Substitutions in a nanobody against a dinitrogenase iron-molybdenum cofactor biosynthesis protein

The target is a dinitrogenase iron-molybdenum cofactor biosynthesis protein from the Terrabacteria group: MKIAVSAQGKSVEAAVDPRFGRCPYLVIVDTATMDAEGMDNPGALAGTGAGVAAAQIAADAGAEAVITGVVGPHAFEALSSGKIRAYGPAKGSVRDAVEQFQAGQLGELQQPNAPLHAGDRRHLT

The starting nanobody, numbered sequentially rather than by an antibody scheme, is: EVQLVESGGGLVQAGESLRLSCAASGSISRPSWMGWYRQPPGKQREGVAAIILNVFIAYAESVKGRFAISKANAKNTVYLQMNSLRPEDTAVYYCKVVIRRQEYWGQGTQVTVSS

All structures and effects described here come from comparing computed predictions, and none is measured.

The first design makes the substitution Ala58→Thr in the binder's CDR2, where alanine rests against the target's Leu45 and Ala46. The variant's affinity is estimated to be far lower than that of the starting sequence. It has no reliable pose, possibly because a branched side chain needs more room than this spot offers.

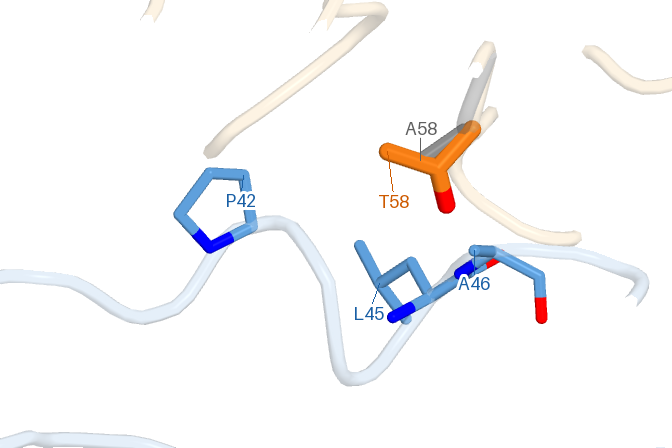
Ala58→Thr is overlaid on the parent pose beside target Pro42, Leu45 and Ala46, with the old side chain gray, the new one orange and target residues blue. Throughout, dashed lines are the polar contacts of just the one model drawn; the discussion ignores those that don't recur across predictions.

Ile57→Glu changes a CDR2 residue that only grazes the target's Ala46. Predicted affinity goes up, and this design becomes the parent sequence. The glutamate brushes target Ala46 and Gly47, while binder Trp33 gains packing on the target's own Ile57. A polar residue may suit this marginal position, though its faint contacts do not explain the gain.

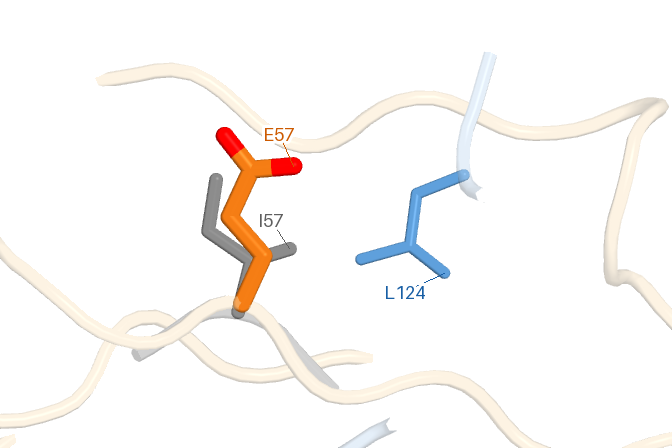
Ile57→Glu is shown with target Leu124.

Lys96→His replaces a CDR3 lysine that forms a salt bridge with target Asp40 and lies near the like-charged target Lys10. The binder bearing it is predicted to stick far less well than the parent sequence. No dependable pose emerges. Histidine is shorter and mostly neutral, so it probably cannot maintain the bridge.

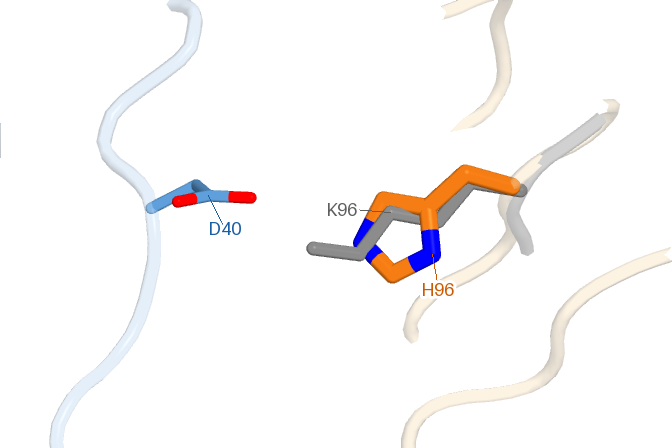
Lys96→His is overlaid on the parent pose beside target Asp40.

Tyr59→Thr alters a CDR2 residue whose backbone hydrogen-bonds to that of target Leu45. Estimated affinity is close to that of the parent sequence, which is retained. Threonine makes only faint contact with Leu45, suggesting that neither the ring nor that particular bond is essential.

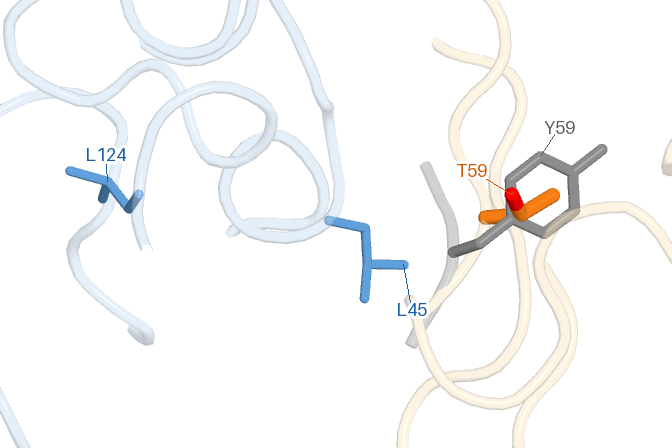
Tyr59→Thr is shown with target Leu45 and Leu124.

In CDR2, Ile52→Met replaces a side chain packed against target Pro42, Ala53 and Ile57. Predicted affinity rises, and the substitution is carried forward. Methionine lies along the target helix at Ala53, Gln56 and Ile57. Its neighbors adjust: binder Val55 now meets target Val52 and Ala53, and binder Phe56 trades target Val52 for Pro42. Binder Leu53 and Ala58 lose target Gln56 and Ala46, respectively. The flexible, unbranched side chain likely lets the whole loop settle better on this largely nonpolar surface.

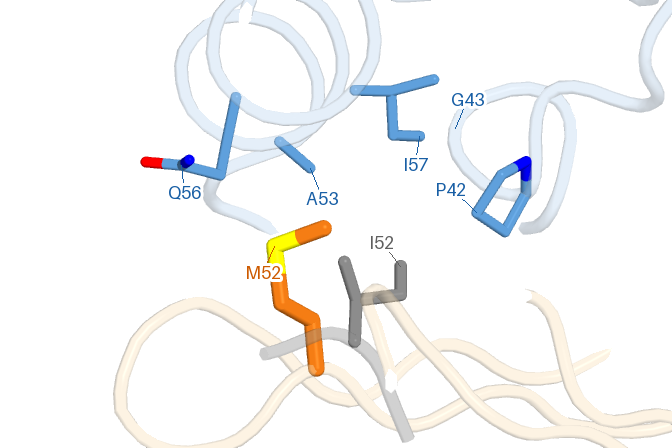
Ile52→Met is shown with target Pro42, Gly43, Ala53, Gln56 and Ile57.

Phe56→Leu shrinks a CDR2 residue that covers target Pro42, Gly49 and Ala53. This binder is expected to hold the target about as well as the parent sequence, and phenylalanine stays. The pose shifts, placing leucine on target Ala46 and Gly49. Binder Met52 leaves the Ala53–Ile57 stretch for target Pro42 and Gly43, and binder Ala50 also packs on Pro42. The new hydrophobic contacts seem to offset those lost.

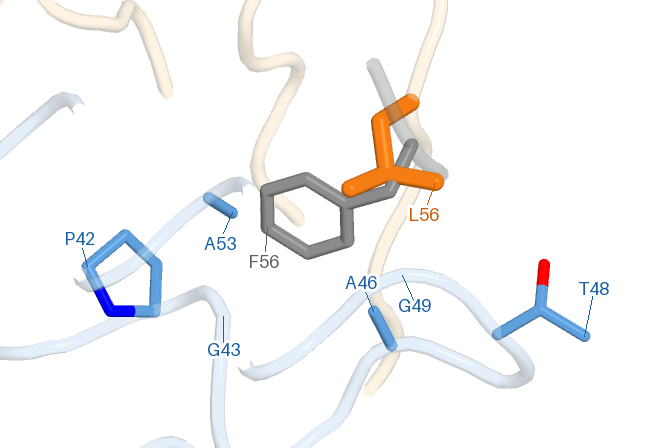
Phe56→Leu is shown with target Pro42, Gly43, Ala46, Thr48, Gly49 and Ala53.

Pro31→Ala changes a CDR1 residue with no consistent target contact. The variant's affinity is estimated to be far below that of the parent sequence. Alanine makes no steady contact either. In CDR2, Phe56 and Ala58 gain packing on target Ala46, while Phe56 loses target Gly49 and Tyr59 loses a backbone hydrogen bond to Ala46. These small changes hardly account for the drop, but proline's rigidity may position the binder's Arg30, Ser32 and Trp33.

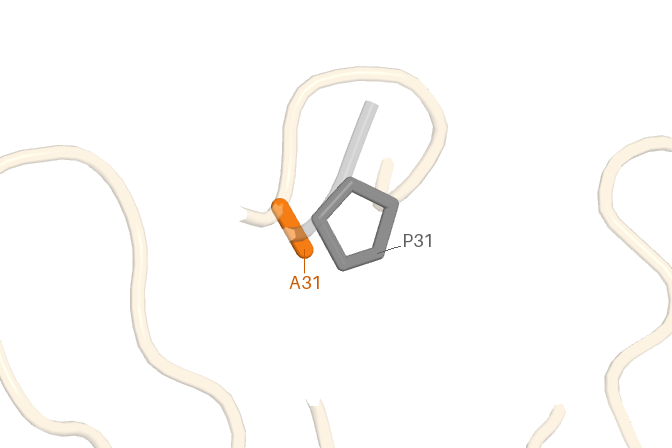
Pro31→Ala is shown with no target residue near enough to draw.

Trp33→Phe substitutes the CDR1 ring that spans target Asp40, Pro42 and Ile57. Predicted affinity falls sharply, and the complex cannot be placed with confidence. Aromatic character alone appears insufficient, perhaps because it takes the broader indole to reach both Pro42 and the helix carrying Ile57.

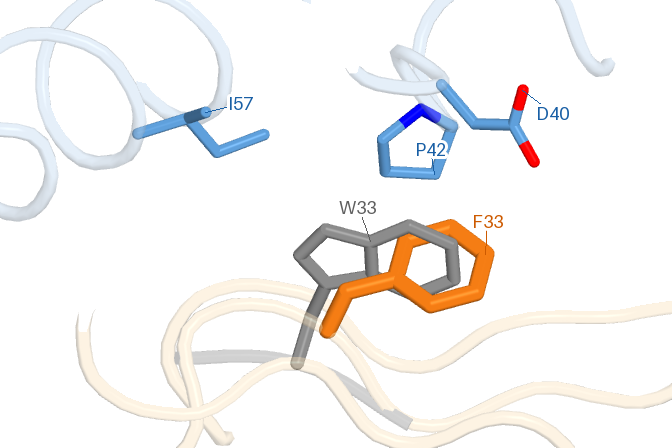
Trp33→Phe is overlaid on the parent pose beside target Asp40, Pro42 and Ile57.

Val98→Leu lengthens a CDR3 side chain that just reaches target Met39. The binder bearing it is predicted to stick better than the parent sequence and takes its place. Leucine packs properly against Met39, so the extra carbon probably closes a gap between two nonpolar side chains.

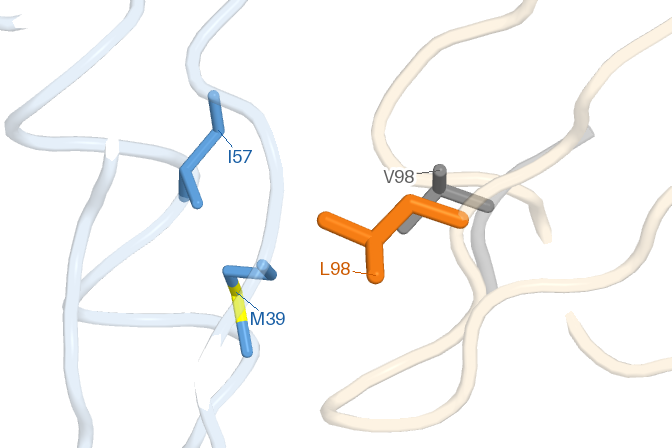
Val98→Leu is shown with target Met39 and Ile57.

Ser32→Asp replaces a CDR1 serine that sits against target Asp60 and hydrogen-bonds to it. Affinity is estimated to be much lower than that of the parent sequence. No convincing pose is found. The likely cause is that a hydrogen-bond donor gives way to a carboxylate, which would repel Asp60.

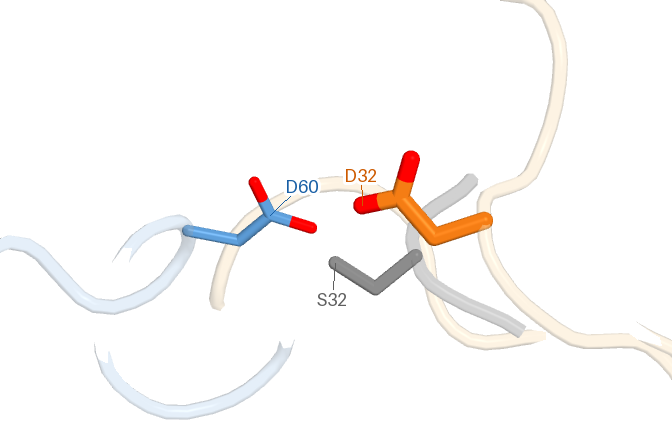
Ser32→Asp is shown with target Asp60.

Also in CDR1, Arg30→Val changes the residue that forms a salt bridge with target Asp60. Predicted affinity drops steeply, and the binding mode becomes uncertain. Valine has neither arginine's reach nor its charge, which suggests that the hydrogen bond from binder Ser32 is not enough to secure this aspartate.

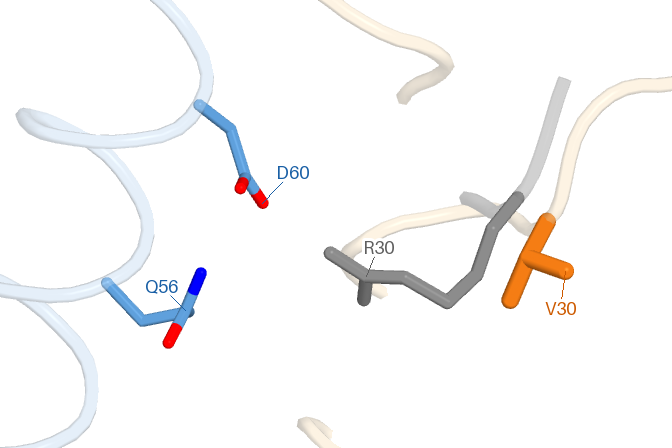
Arg30→Val is shown with target Gln56 and Asp60.

Arg101→Gly removes a CDR3 side chain that lies against target Lys2, Ile28, Glu37, Met39 and Ala61. Despite the like charge of Lys2, the arginine forms a salt bridge with Glu37 and a hydrogen bond to the Ala61 backbone. This binder is expected to stick less well than the parent sequence. Glycine merely skims Glu37, Met39 and Ala61. Binder Leu98 picks up target Ile57, but that apparently cannot make up for the lost packing and polar bonds.

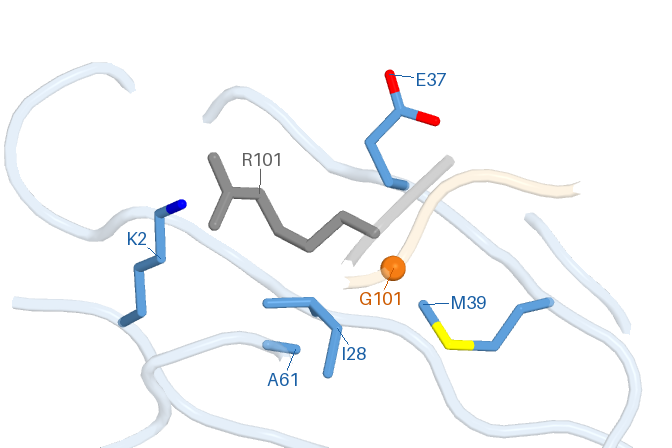
Arg101→Gly is shown with target Lys2, Ile28, Glu37, Met39 and Ala61.

Ala58→Trp puts a large ring at the CDR2 position where alanine now packs on target Leu45 alone. Estimated affinity is far lower than that of the parent sequence. As with threonine, there is no trustworthy pose. Both results fit a close approach to the target that leaves space for little more than a methyl group.

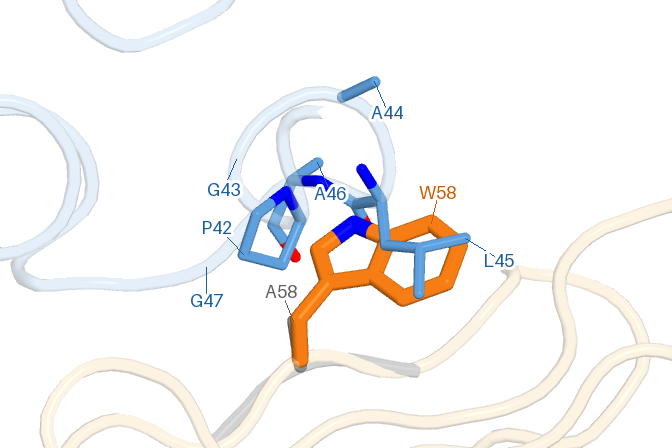
Ala58→Trp is overlaid on the parent pose beside target residues Pro42 through Gly47.

Val55→Glu replaces a CDR2 valine resting on target Val52 and Ala53. Predicted affinity goes down by a large margin. Glutamate finds no steady partner. Binder Met52 loses target Ala53 and Gln56 and joins binder Ala50 on target Pro42, while binder Phe56 moves from Pro42 to Ala46. Burying a charge on this nonpolar patch is costly, which probably drives the loop off that part of the helix.

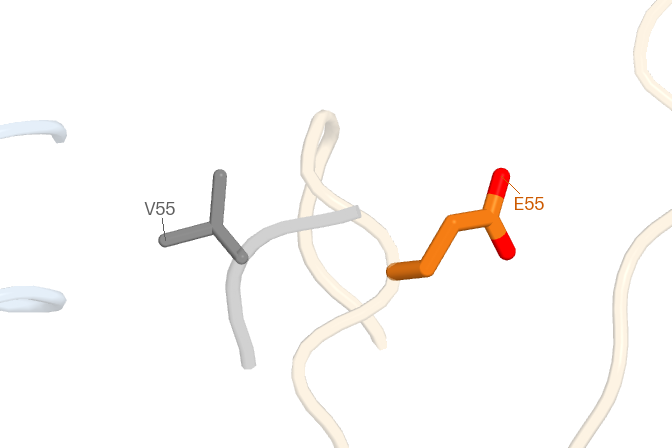
Val55→Glu is shown with the parent binder overlaid on the variant's pose and no target residue near enough to draw.

Arg101→Tyr places an aromatic ring where the CDR3 arginine bonds to target Glu37 and the Ala61 backbone amid extensive packing. The binder bearing it is predicted to stick worse than the parent sequence. Tyrosine still packs on target Lys2, Ile28, Glu37 and Ala61, but loses Met39 and both polar bonds. Taken with the glycine result, this suggests that bulk cannot replace arginine's charged, hydrogen-bonding tip.

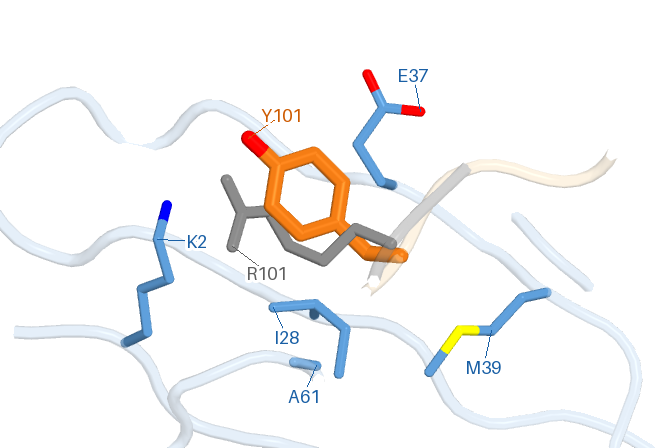
Arg101→Tyr is shown with target Lys2, Ile28, Glu37, Met39 and Ala61.

Ala50→Ser adds a hydroxyl to a CDR2 residue in light contact with target Pro42 and Leu45. Affinity is estimated to be far below that of the parent sequence, and no reliable pose results. Such slight contacts say little about why, although the hydroxyl might be buried without a hydrogen-bond partner.

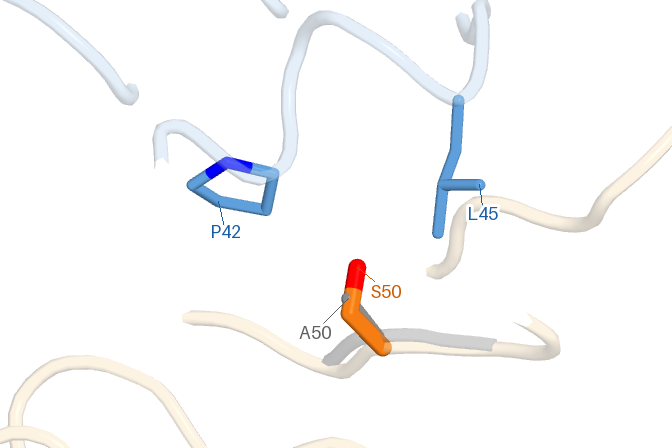
Ala50→Ser is overlaid on the parent pose beside target Pro42 and Leu45.

The best design overall carries Ile52→Met, Ile57→Glu and Val98→Leu. Its interface is modelled with confidence, and its predicted affinity is far higher than that of the starting nanobody.

Its sequence is: EVQLVESGGGLVQAGESLRLSCAASGSISRPSWMGWYRQPPGKQREGVAAIMLNVFEAYAESVKGRFAISKANAKNTVYLQMNSLRPEDTAVYYCKVLIRRQEYWGQGTQVTVSS

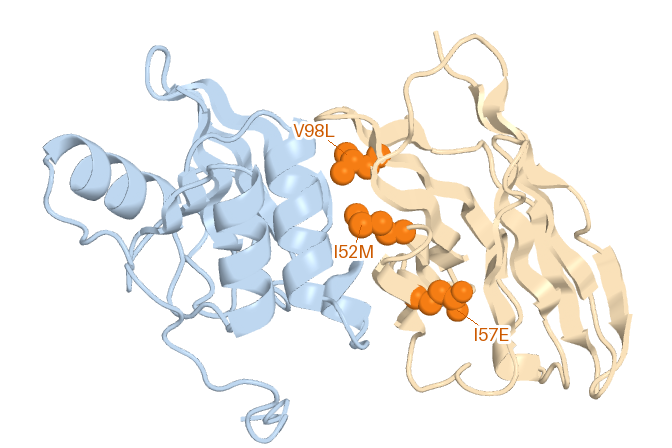
The final complex has the target in pale blue, the binder in pale orange and the side chains that differ from the start as orange spheres.

The predictions favor a binder that gives three acidic target residues complementary partners. Target Asp60 takes a positive charge and a small hydrogen-bond donor, supplied by binder Arg30 and Ser32. Target Asp40 pairs with binder Lys96, and target Glu37 with binder Arg101. Binder Tyr37 also hydrogen-bonds to Asp40, and binder Glu103 forms a salt bridge with target Lys10, though neither is varied here.

On the target's nonpolar surface, the predictions favor hydrophobic side chains of matching size. These are binder Trp33 across Pro42 and Ile57, Met52 and Val55 along the helix, and Leu98 on Met39. Binder position 56 accepts phenylalanine or leucine, position 59 tyrosine or threonine, and the peripheral position 57 does better with glutamate than isoleucine. The models argue against enlarging binder Ala58, adding polarity at Ala50, putting an acid at 32 or 55, shrinking Trp33, or giving up the positive charges at 30, 96 and 101. They also favor keeping binder Pro31, even though it makes no steady contact with the target.